# A helical minibinder on a ribosome recycling factor domain

The starting design is a 63-residue minibinder that lays two helices against a ribosome recycling factor domain-containing protein from Candidatus Colwellbacteria.

Target: MSNLSAFEQKLKIVTDGLREELSGIRTNRPTTKLVENVTVDYLGSILTIRQVATINIEPPRDIVITPWDKGALPMIEKALGEAGLGLSISPQGTIIRCKLPEMTQERVAELGKLVKSSAESSKIKIRMMRDEANKGVKDMKDEDEKFRTKESVQKQVDIANRTIESLVEAKLKEFQE

Starting binder: MVEAIKSAIRAYERSYRELAASPEGRTPEGQELLEIPAEVIPILYRQLRIAKRRERERRRHGQ

Predicted structure:
């Protein structure tokens, strides 16, 4: 029936909405964007880190900067220190390692509450949608069709709820790494 | 300053040649990296000309 297909589509809209909402909750993870546009006074020219070095991410919290010209190390170190990025800057031979601080337990708990609240809101929406769909089923005259439609509605709801639980579990695991 | 700039130019040119000859240089990521020496080397040559001019002026002033 096309109304079962419409119901499945509505459930997908809810679970996709949660996925997008959770993707907007930021973790303290390294990205090249943190450093790549920092300017360096390099031999009389103002260049960006991207122009004087290659930038690599070493999980969980490290940004590794490898200069094209090893003579640039002191200039890059000075520029990173002056940029006030909140990173621990450590020269190590021919590279510079920038380390992000760990997220505090208080911050993790705060974000965890946000994730769980968003998931609960989605589950409430799905419950309401199930109840509405079941009201539409009572107008069916064939008792076998009525039963199978209710069973299909509940099966789709169970899948959506499992999707929500998977999204929450994955996001909370990000906070603990 | 002149020698530091010459050394920088050599470092960028060497890294360009090595990357361009490597399998990594054939990837889309490597091709993006190769654009950086092409962008920076002209800037370094400009700085080299300025540094050479300043060195000649200091020698003339010191007479």
């Amino acid at each position: 029936m096309s109304n079962l297909s419409a119901f499945e589509q509505k459930l997908k809209i809810v679970t996709d909405g949660l996925r997008e909402e959770l993707s907007g909750i930021r973790t303290n993870r390294p990205t090249t964007k943190l450093v790549e546009n920092v300017t360096v006074d390099y031999l009389g020219s103002i260049l960006t880190i991207r122009q004087v070095a290659t930038i690599n991410i070493e999980p969980p919290r490290d940004i590794v900067i490898t200069p094209w010209d090893k003579g640039a190390l002191p200039m890059i170190e000075k520029a990173l220190g002056e940029a006030g990025l909140g990173l621990s800057i450590s020269p190590q031979g021919t590279i510079i390692r920038c380390k992000l601080p760990e997220m505090t337990q208080e911050r993790v708990a705060e974000l965890g509450k946000l994730v769980k609240s968003s998931a609960e809101s989605s589950k409430i929406k799905i419950r309401m949608m199930r109840d509405e769909a079941n009201k539409g089923v009572k107008d069916m005259k064939d008792e076998d069709e009525k039963f199978r439609t209710k069973e299909s509605v509940q099966k789709q709801v169970d899948i959506a709820n499992r999707t929500i639980e998977s999204l929450v579990e994955a996001k909370l695991k990000e906070f603990q790494e | 300053m002149v020698e530091a700039i010459k050394s920088a130019i050599r470092a960028y040119e060497r890294s360009y040649r090595e990357l361009a000859a490597s399998p990594e240089g054939r990837t889309p990521e490597g091709q993006e990296l190769l654009e950086i020496p092409a962008e920076v080397i002209p800037i370094l040559y400009r700085q080299l000309r300025i540094a050479k001019r300043r060195e000649r002026e200091r020698r003339r002033h010191g007479q």

Helix 1 runs past the target's Leu43, Tyr42, Asp69 and Trp68. Helix 2 also meets Trp68 and Tyr42, along with Arg50, Gln51, Gly44 and Ser45. All structures and binding outcomes here come from computation, not experiment. Each trial mutates the parent sequence, the best design so far, and is compared with it.

## Around target Trp68 and Gln51

Trial 1 makes I36W/P37M/V40S. Ile36 packs against target Arg50, Gln51 and Trp68, Pro37 against Trp68, and Val40 against Gln51. The variant is predicted to bind far worse and has no reliable pose. Tryptophan may crowd the site, while serine gives up nonpolar surface.

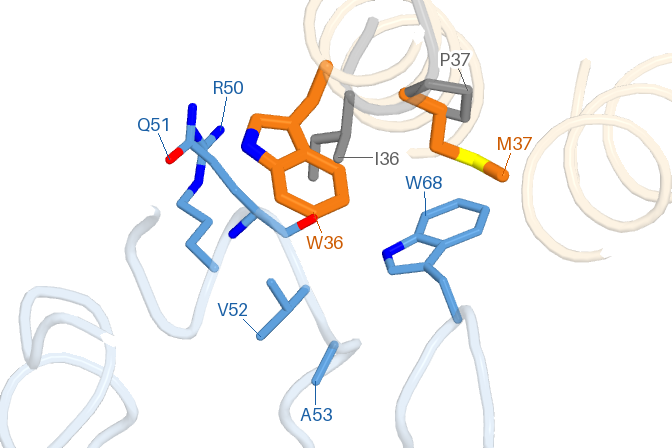
I36W/P37M laid onto the parent's pose near target Arg50, Gln51 and Trp68, with old side chains gray, new ones orange and target residues blue. Each close-up shows one of several predicted models, with close polar atoms joined by dashes; the text counts only contacts that most of the models share.

Trial 2 is M1L/Y12R. Met1 touches target Leu43, while Tyr12 contacts Tyr42 and Trp68 and hydrogen-bonds to the Gln51 backbone. Predicted affinity falls sharply, and the model cannot place the binder with confidence. Charged, flexible arginine is probably a poor substitute for a ring among aromatics.

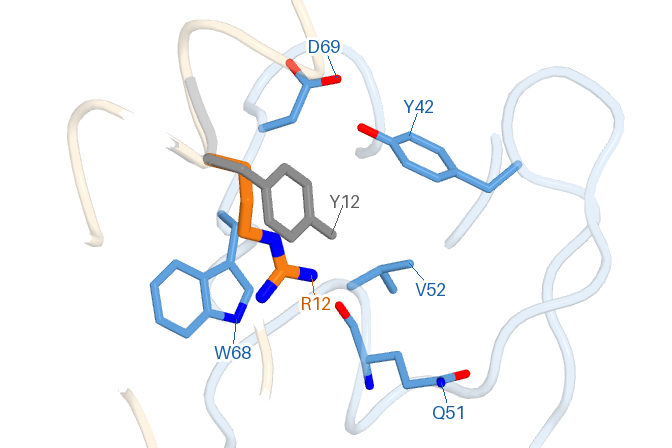
Y12R laid onto the parent's pose beside target Tyr42, Gln51 and Trp68.

Trial 3, G25A/I36M/P37L, changes a loop glycine with no steady contact and two residues resting on target Trp68. Predicted binding is about the same. Met36 and Leu37 both keep that contact and binder Leu33 joins them, although Glu39 loses its hydrogen bond to target Gln51. The patch seems to accept various medium-sized nonpolar side chains.

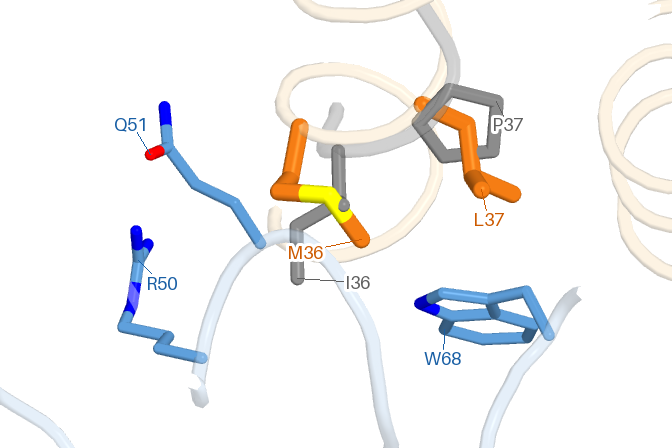
I36M/P37L with target Arg50, Gln51 and Trp68.

## Along target Tyr42 and its neighbors

In trial 4, A8N/Q47E, Ala8 only grazes target Tyr42, Leu43 and Asp69, while Gln47 touches Gly44 and hydrogen-bonds to Ser45. The design badly underperforms in silico, with no dependable pose. Position 8 may lack room for asparagine, though the new charge at 47 could also matter.

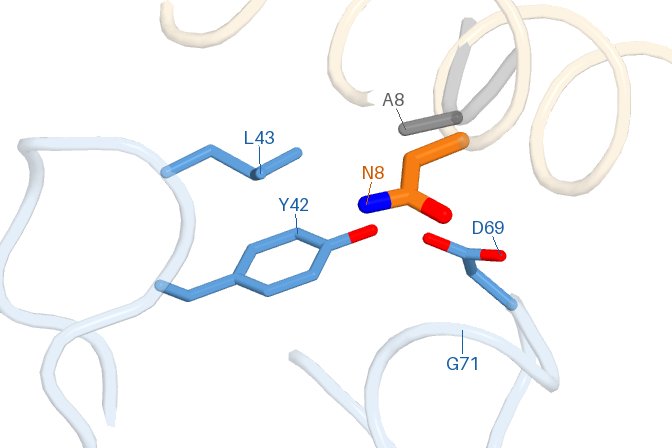
A8N laid onto the parent's pose near target Tyr42, Leu43 and Asp69.

Trial 5, Y12F/L33F, removes the hydroxyl from Tyr12, the partner of the target's Gln51 backbone, and enlarges Leu33, which brushes Thr54 and Trp68. Predicted affinity is lower. Phe12 still packs on both target aromatics and reaches Asp69, but the hydrogen bond is gone, a plausible cost. Phe33 remains peripheral, and binder Ile36 leaves Trp68.

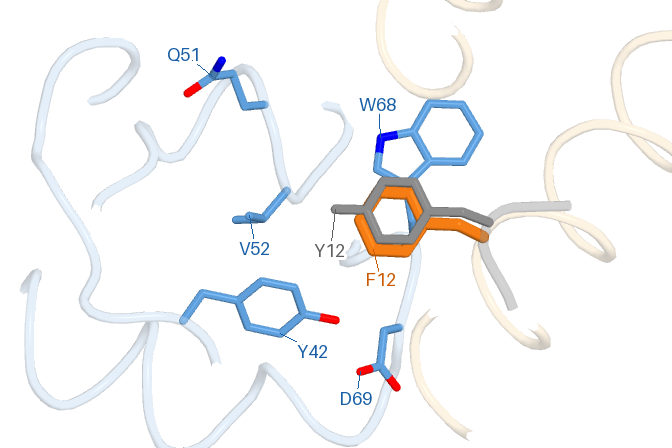
Y12F among target Tyr42, Gln51, Trp68 and Asp69.

Trial 6 brings V40A/L44F to residues lying against target Gln51 and Tyr42, respectively. By the model, this variant is much less likely to bind, and its placement is uncertain. Shrinking one side chain and enlarging the other may spoil a close fit.

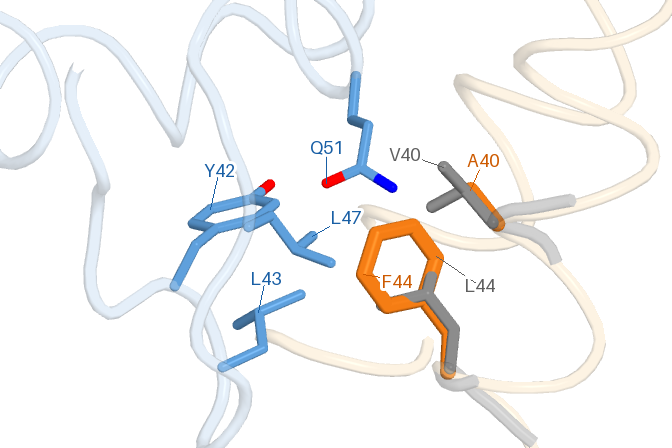
V40A/L44F near target Tyr42, Leu47 and Gln51.

Trial 7 combines S15N/E39D/Q47N. Ser15 touches target Trp68, Glu39 hydrogen-bonds to Gln51, and Gln47 to Ser45. The variant performs on par with its parent in silico. Asn15 adds a hydrogen bond to the Trp68 backbone, and Asn47 keeps Ser45 while bonding to the Leu43 backbone. The shorter Asp39 loses contact, perhaps offsetting those gains.

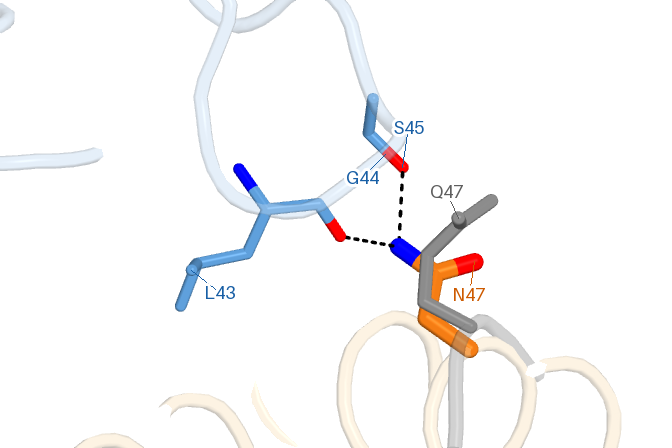
Q47N beside target Leu43, Gly44 and Ser45.

## Helix 1 and target Asp69

Trial 8 is A4L/A11P/L33V. Ala4 barely reaches target Leu43, Ala11 sits against Asp69, and Leu33 skims Thr54 and Trp68. The design is predicted to bind worse. Pro11 touches Trp68 and Asp69, but Leu4 adds little, Val33 loses contact, and binder Met1 and Tyr12 slip off Leu43 and Tyr42. Proline, lacking a backbone NH, may distort the helix.

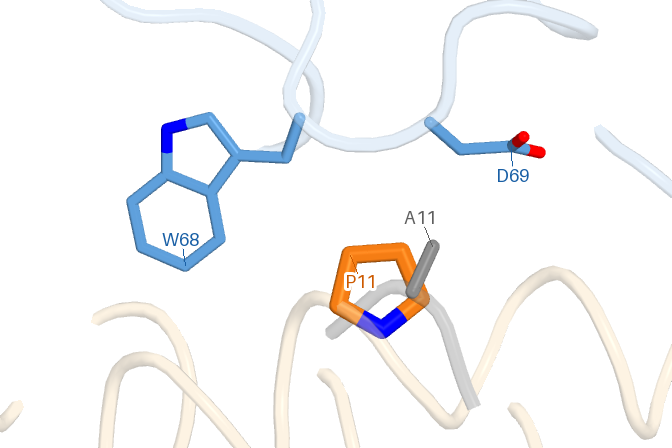
A11P next to target Trp68 and Asp69.

Trial 9, A8F/L33F, puts rings at two lightly engaged positions, one facing target Tyr42, Leu43 and Asp69, the other Thr54 and Trp68. Predicted affinity plunges, and no convincing pose emerges. Since Phe33 allowed a pose in trial 5, crowding at position 8 is the likelier cause.

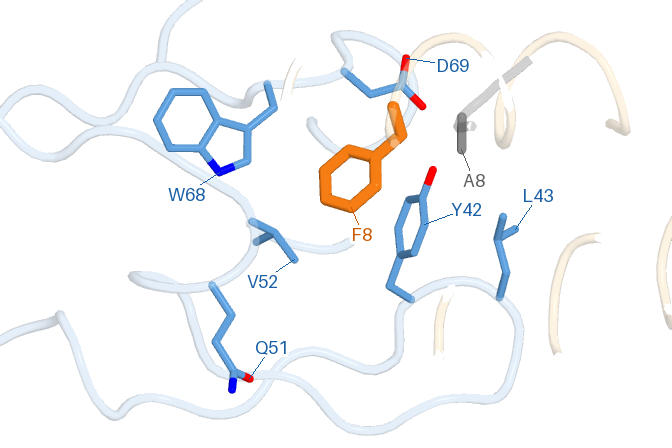
A8F near target Tyr42, Leu43 and Asp69.

## The aromatic patch

Trial 10, Y12F/I36V/L44G, trims residues that together cover target Tyr42, Arg50, Gln51 and Trp68. It is predicted to bind much worse, without a trustworthy pose. Losing the hydroxyl and nonpolar bulk together probably leaves too little grip, and glycine may also loosen helix 2.

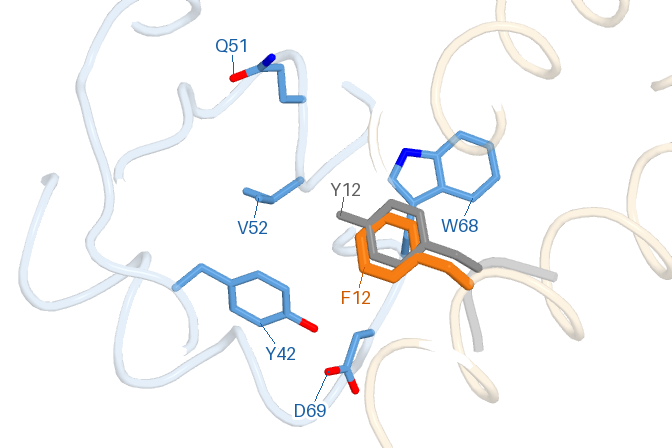
Y12F with target Tyr42, Gln51 and Trp68.

Trial 11, Y12T/S15W, shrinks one neighbor of target Trp68 and enlarges another. It underperforms in silico. Trp15 packs on Trp68 and hydrogen-bonds to target Thr54, but Thr12 retains only Trp68. Binder Ala8 gains Tyr42, while Pro37 loses Trp68. A ring at 15 apparently cannot replace tyrosine's reach at 12.

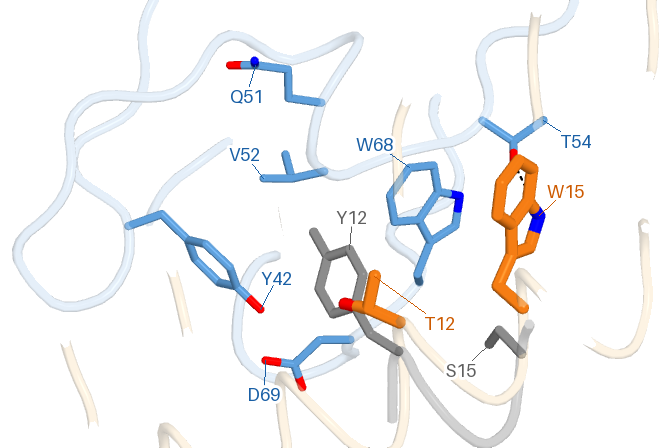
Y12T/S15W near target Tyr42, Thr54 and Trp68.

Trial 12 makes I5L/A8L/E39V. Ile5 rests on target Leu43, Ala8 lies close to Tyr42, and Glu39 bonds to Gln51. The model finds binding far less likely and settles on no firm pose. Enlarging position 8 is again a suspect, though the other mutations may contribute.

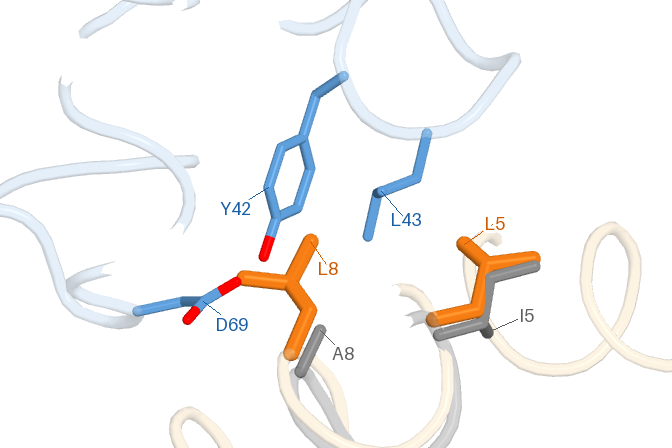
I5L/A8L laid onto the parent's pose by target Tyr42, Leu43 and Asp69.

## From target Leu43 to Trp68

Trial 13 is A4I/Y12S/P37M. Ala4 is just within reach of target Leu43, Tyr12 spans Tyr42, Gln51 and Trp68, and Pro37 meets Trp68. Predicted affinity drops. Met37 holds Trp68 and binder Glu32 gains a salt bridge to target Arg50, but Ile4 stays marginal and Ser12 has no steady contact. Losing the tyrosine probably dominates.

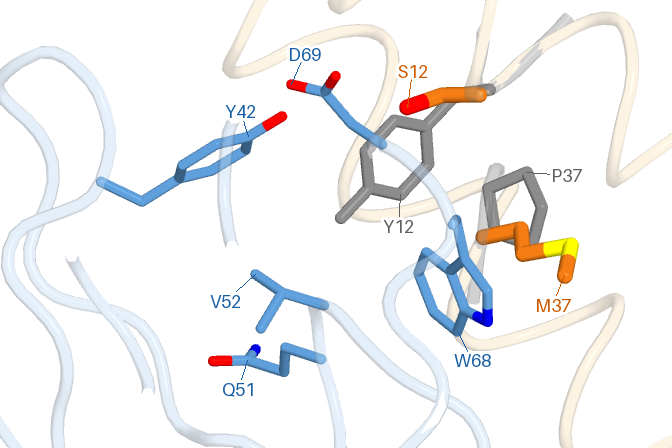
Y12S/P37M near target Tyr42, Gln51 and Trp68.

Trial 14, A4R/S15N/P37M, changes the alanine near target Leu43 and two residues touching Trp68. The design is predicted to bind better, and all three mutations enter the parent sequence. Arg4 packs on target Leu43 and Gly71, forms a salt bridge with Asp69 and hydrogen-bonds to the Gly71 backbone. Asn15 and Met37 keep Trp68, binder Leu33 joins them, and Glu32 pairs with target Arg50, while Met1 and Glu39 lose their contacts. Arginine's reach and charge may help, and methionine suits a helix better than proline, but no mutation is isolated.

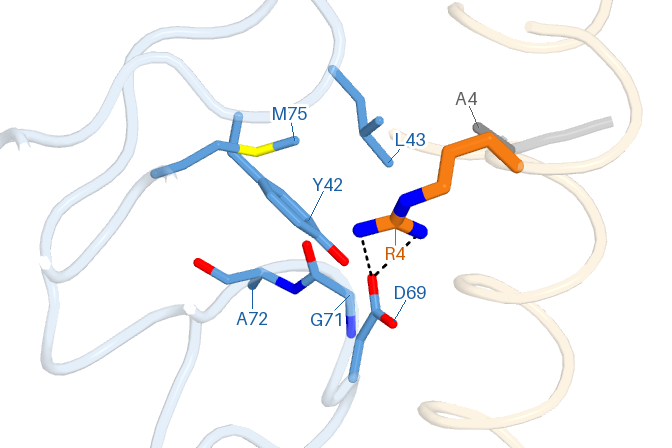
A4R with target Leu43, Asp69 and Gly71.

## The rim of the interface

Trial 15 applies A11M/N15E/Q47N to residues touching target Asp69, Trp68 and the Gly44–Ser45 pair, respectively. It is less likely to bind, by the model. Met11 reaches Trp68 as well as Asp69, Glu15 stays on Trp68, and Asn47 bonds to Ser45 and the Leu43 backbone. Binder Ile36 loses Trp68, though Met1 and Glu39 regain contact. Added bulk or negative charge near Asp69 may be responsible.

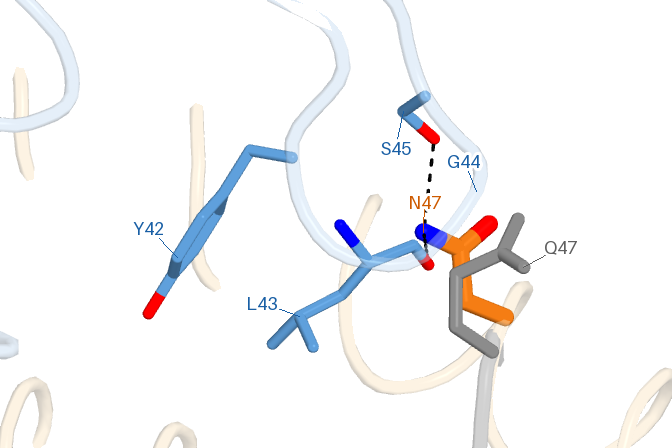
Q47N by target Tyr42, Leu43, Gly44 and Ser45.

Trial 16 pairs L33K/Q47N. Leu33 now lies on target Trp68, and Gln47 contacts Gly44 and Ser45. The variant outperforms its parent in silico, so both mutations carry forward. Lys33 packs on target Thr54, Asn47 bonds to Ser45 and the Leu43 backbone, and binder Asn15 bonds to the Trp68 backbone. Lysine may suit this edge by combining a nonpolar stem with a water-friendly tip. Asn47 made the same bonds in trials 7 and 15 without an overall gain, so credit is uncertain.

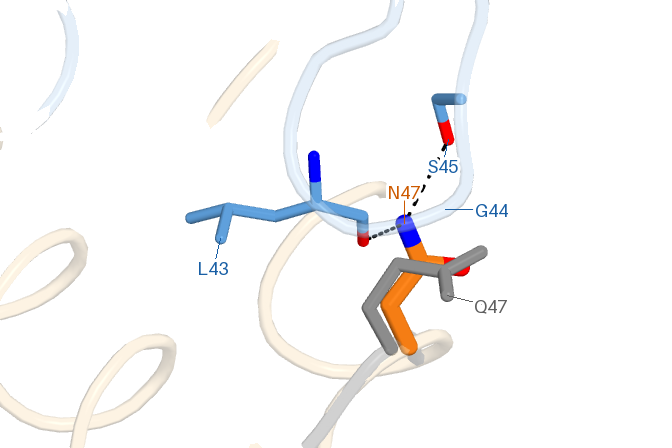
Q47N alongside target Leu43, Gly44 and Ser45.

Trial 17 is R4K/Y12L/M37W. Arg4 now just packs on target Leu43, Tyr12 spans Tyr42, Gln51 and Trp68, and Met37 touches Trp68. Predicted affinity is far lower. Lys4 and Trp37 keep their partners, but Leu12 holds only Trp68. Binder Ala11 leaves Asp69, Ile36 leaves Trp68, and Asn15 loses its hydrogen bond. Removing tyrosine while adding bulk probably unsettles the patch.

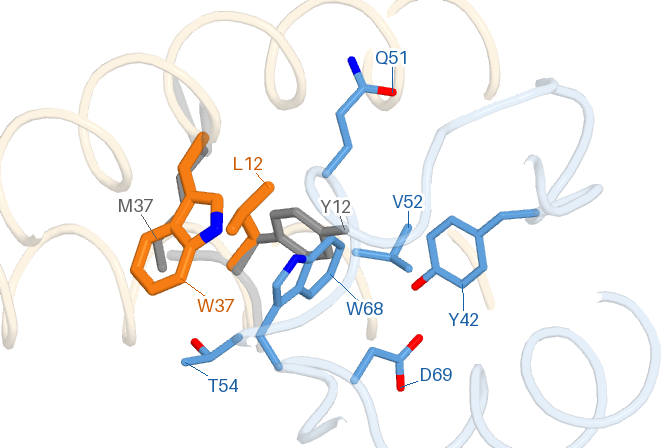
Y12L/M37W near target Tyr42, Gln51 and Trp68.

Trial 18 makes R4I/E32R/I43L. Arg4 contacts target Leu43, Glu32 pairs with Arg50, and the binder's Ile43 grazes target Ser45 and Leu47. The design is predicted to bind worse. Positions 4 and 43 keep similar contacts, and binder Val40 gains Leu47. Arg32, however, puts positive charge beside Arg50, likely turning attraction into repulsion.

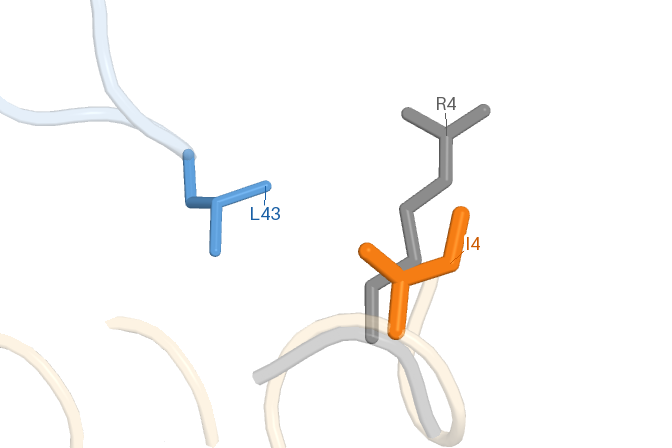
R4I against target Leu43.

## What this target wants

The best design comes from trial 16. It carries A4R/S15N/L33K/P37M/Q47N and is predicted to bind far better than the start, with a confidently modelled interface.

Final binder: MVERIKSAIRAYERNYRELAASPEGRTPEGQEKLEIMAEVIPILYRNLRIAKRRERERRRHGQ

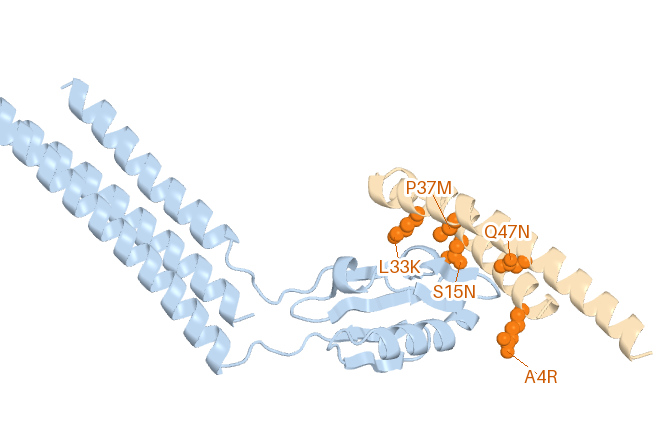
The final complex, with the target pale blue, the binder pale orange and side chains that differ from the start as orange spheres.

Although mutations always came in groups, the predictions consistently favor tyrosine at binder position 12, its ring against target Tyr42 and Trp68 and its hydroxyl available to the Gln51 backbone. Around it they favor a small Ala8 and medium-sized nonpolar side chains: Ile5 on target Leu43, Ile36 and Met37 on Trp68, Val40 on Gln51, and Leu44 on Tyr42.

At the rim, the predictions lean toward asparagines at 15 and 47 that bond to target backbone, Glu32 opposite target Arg50, Lys33 on Thr54, and Arg4 on Leu43. Arg4's salt bridge to Asp69 does not persist in the final model.

They disfavor replacing Tyr12, enlarging Ala8, shrinking Val40 or resizing Leu44, as well as proline at 11, tryptophan at 36 or 37, and positive charge at 32.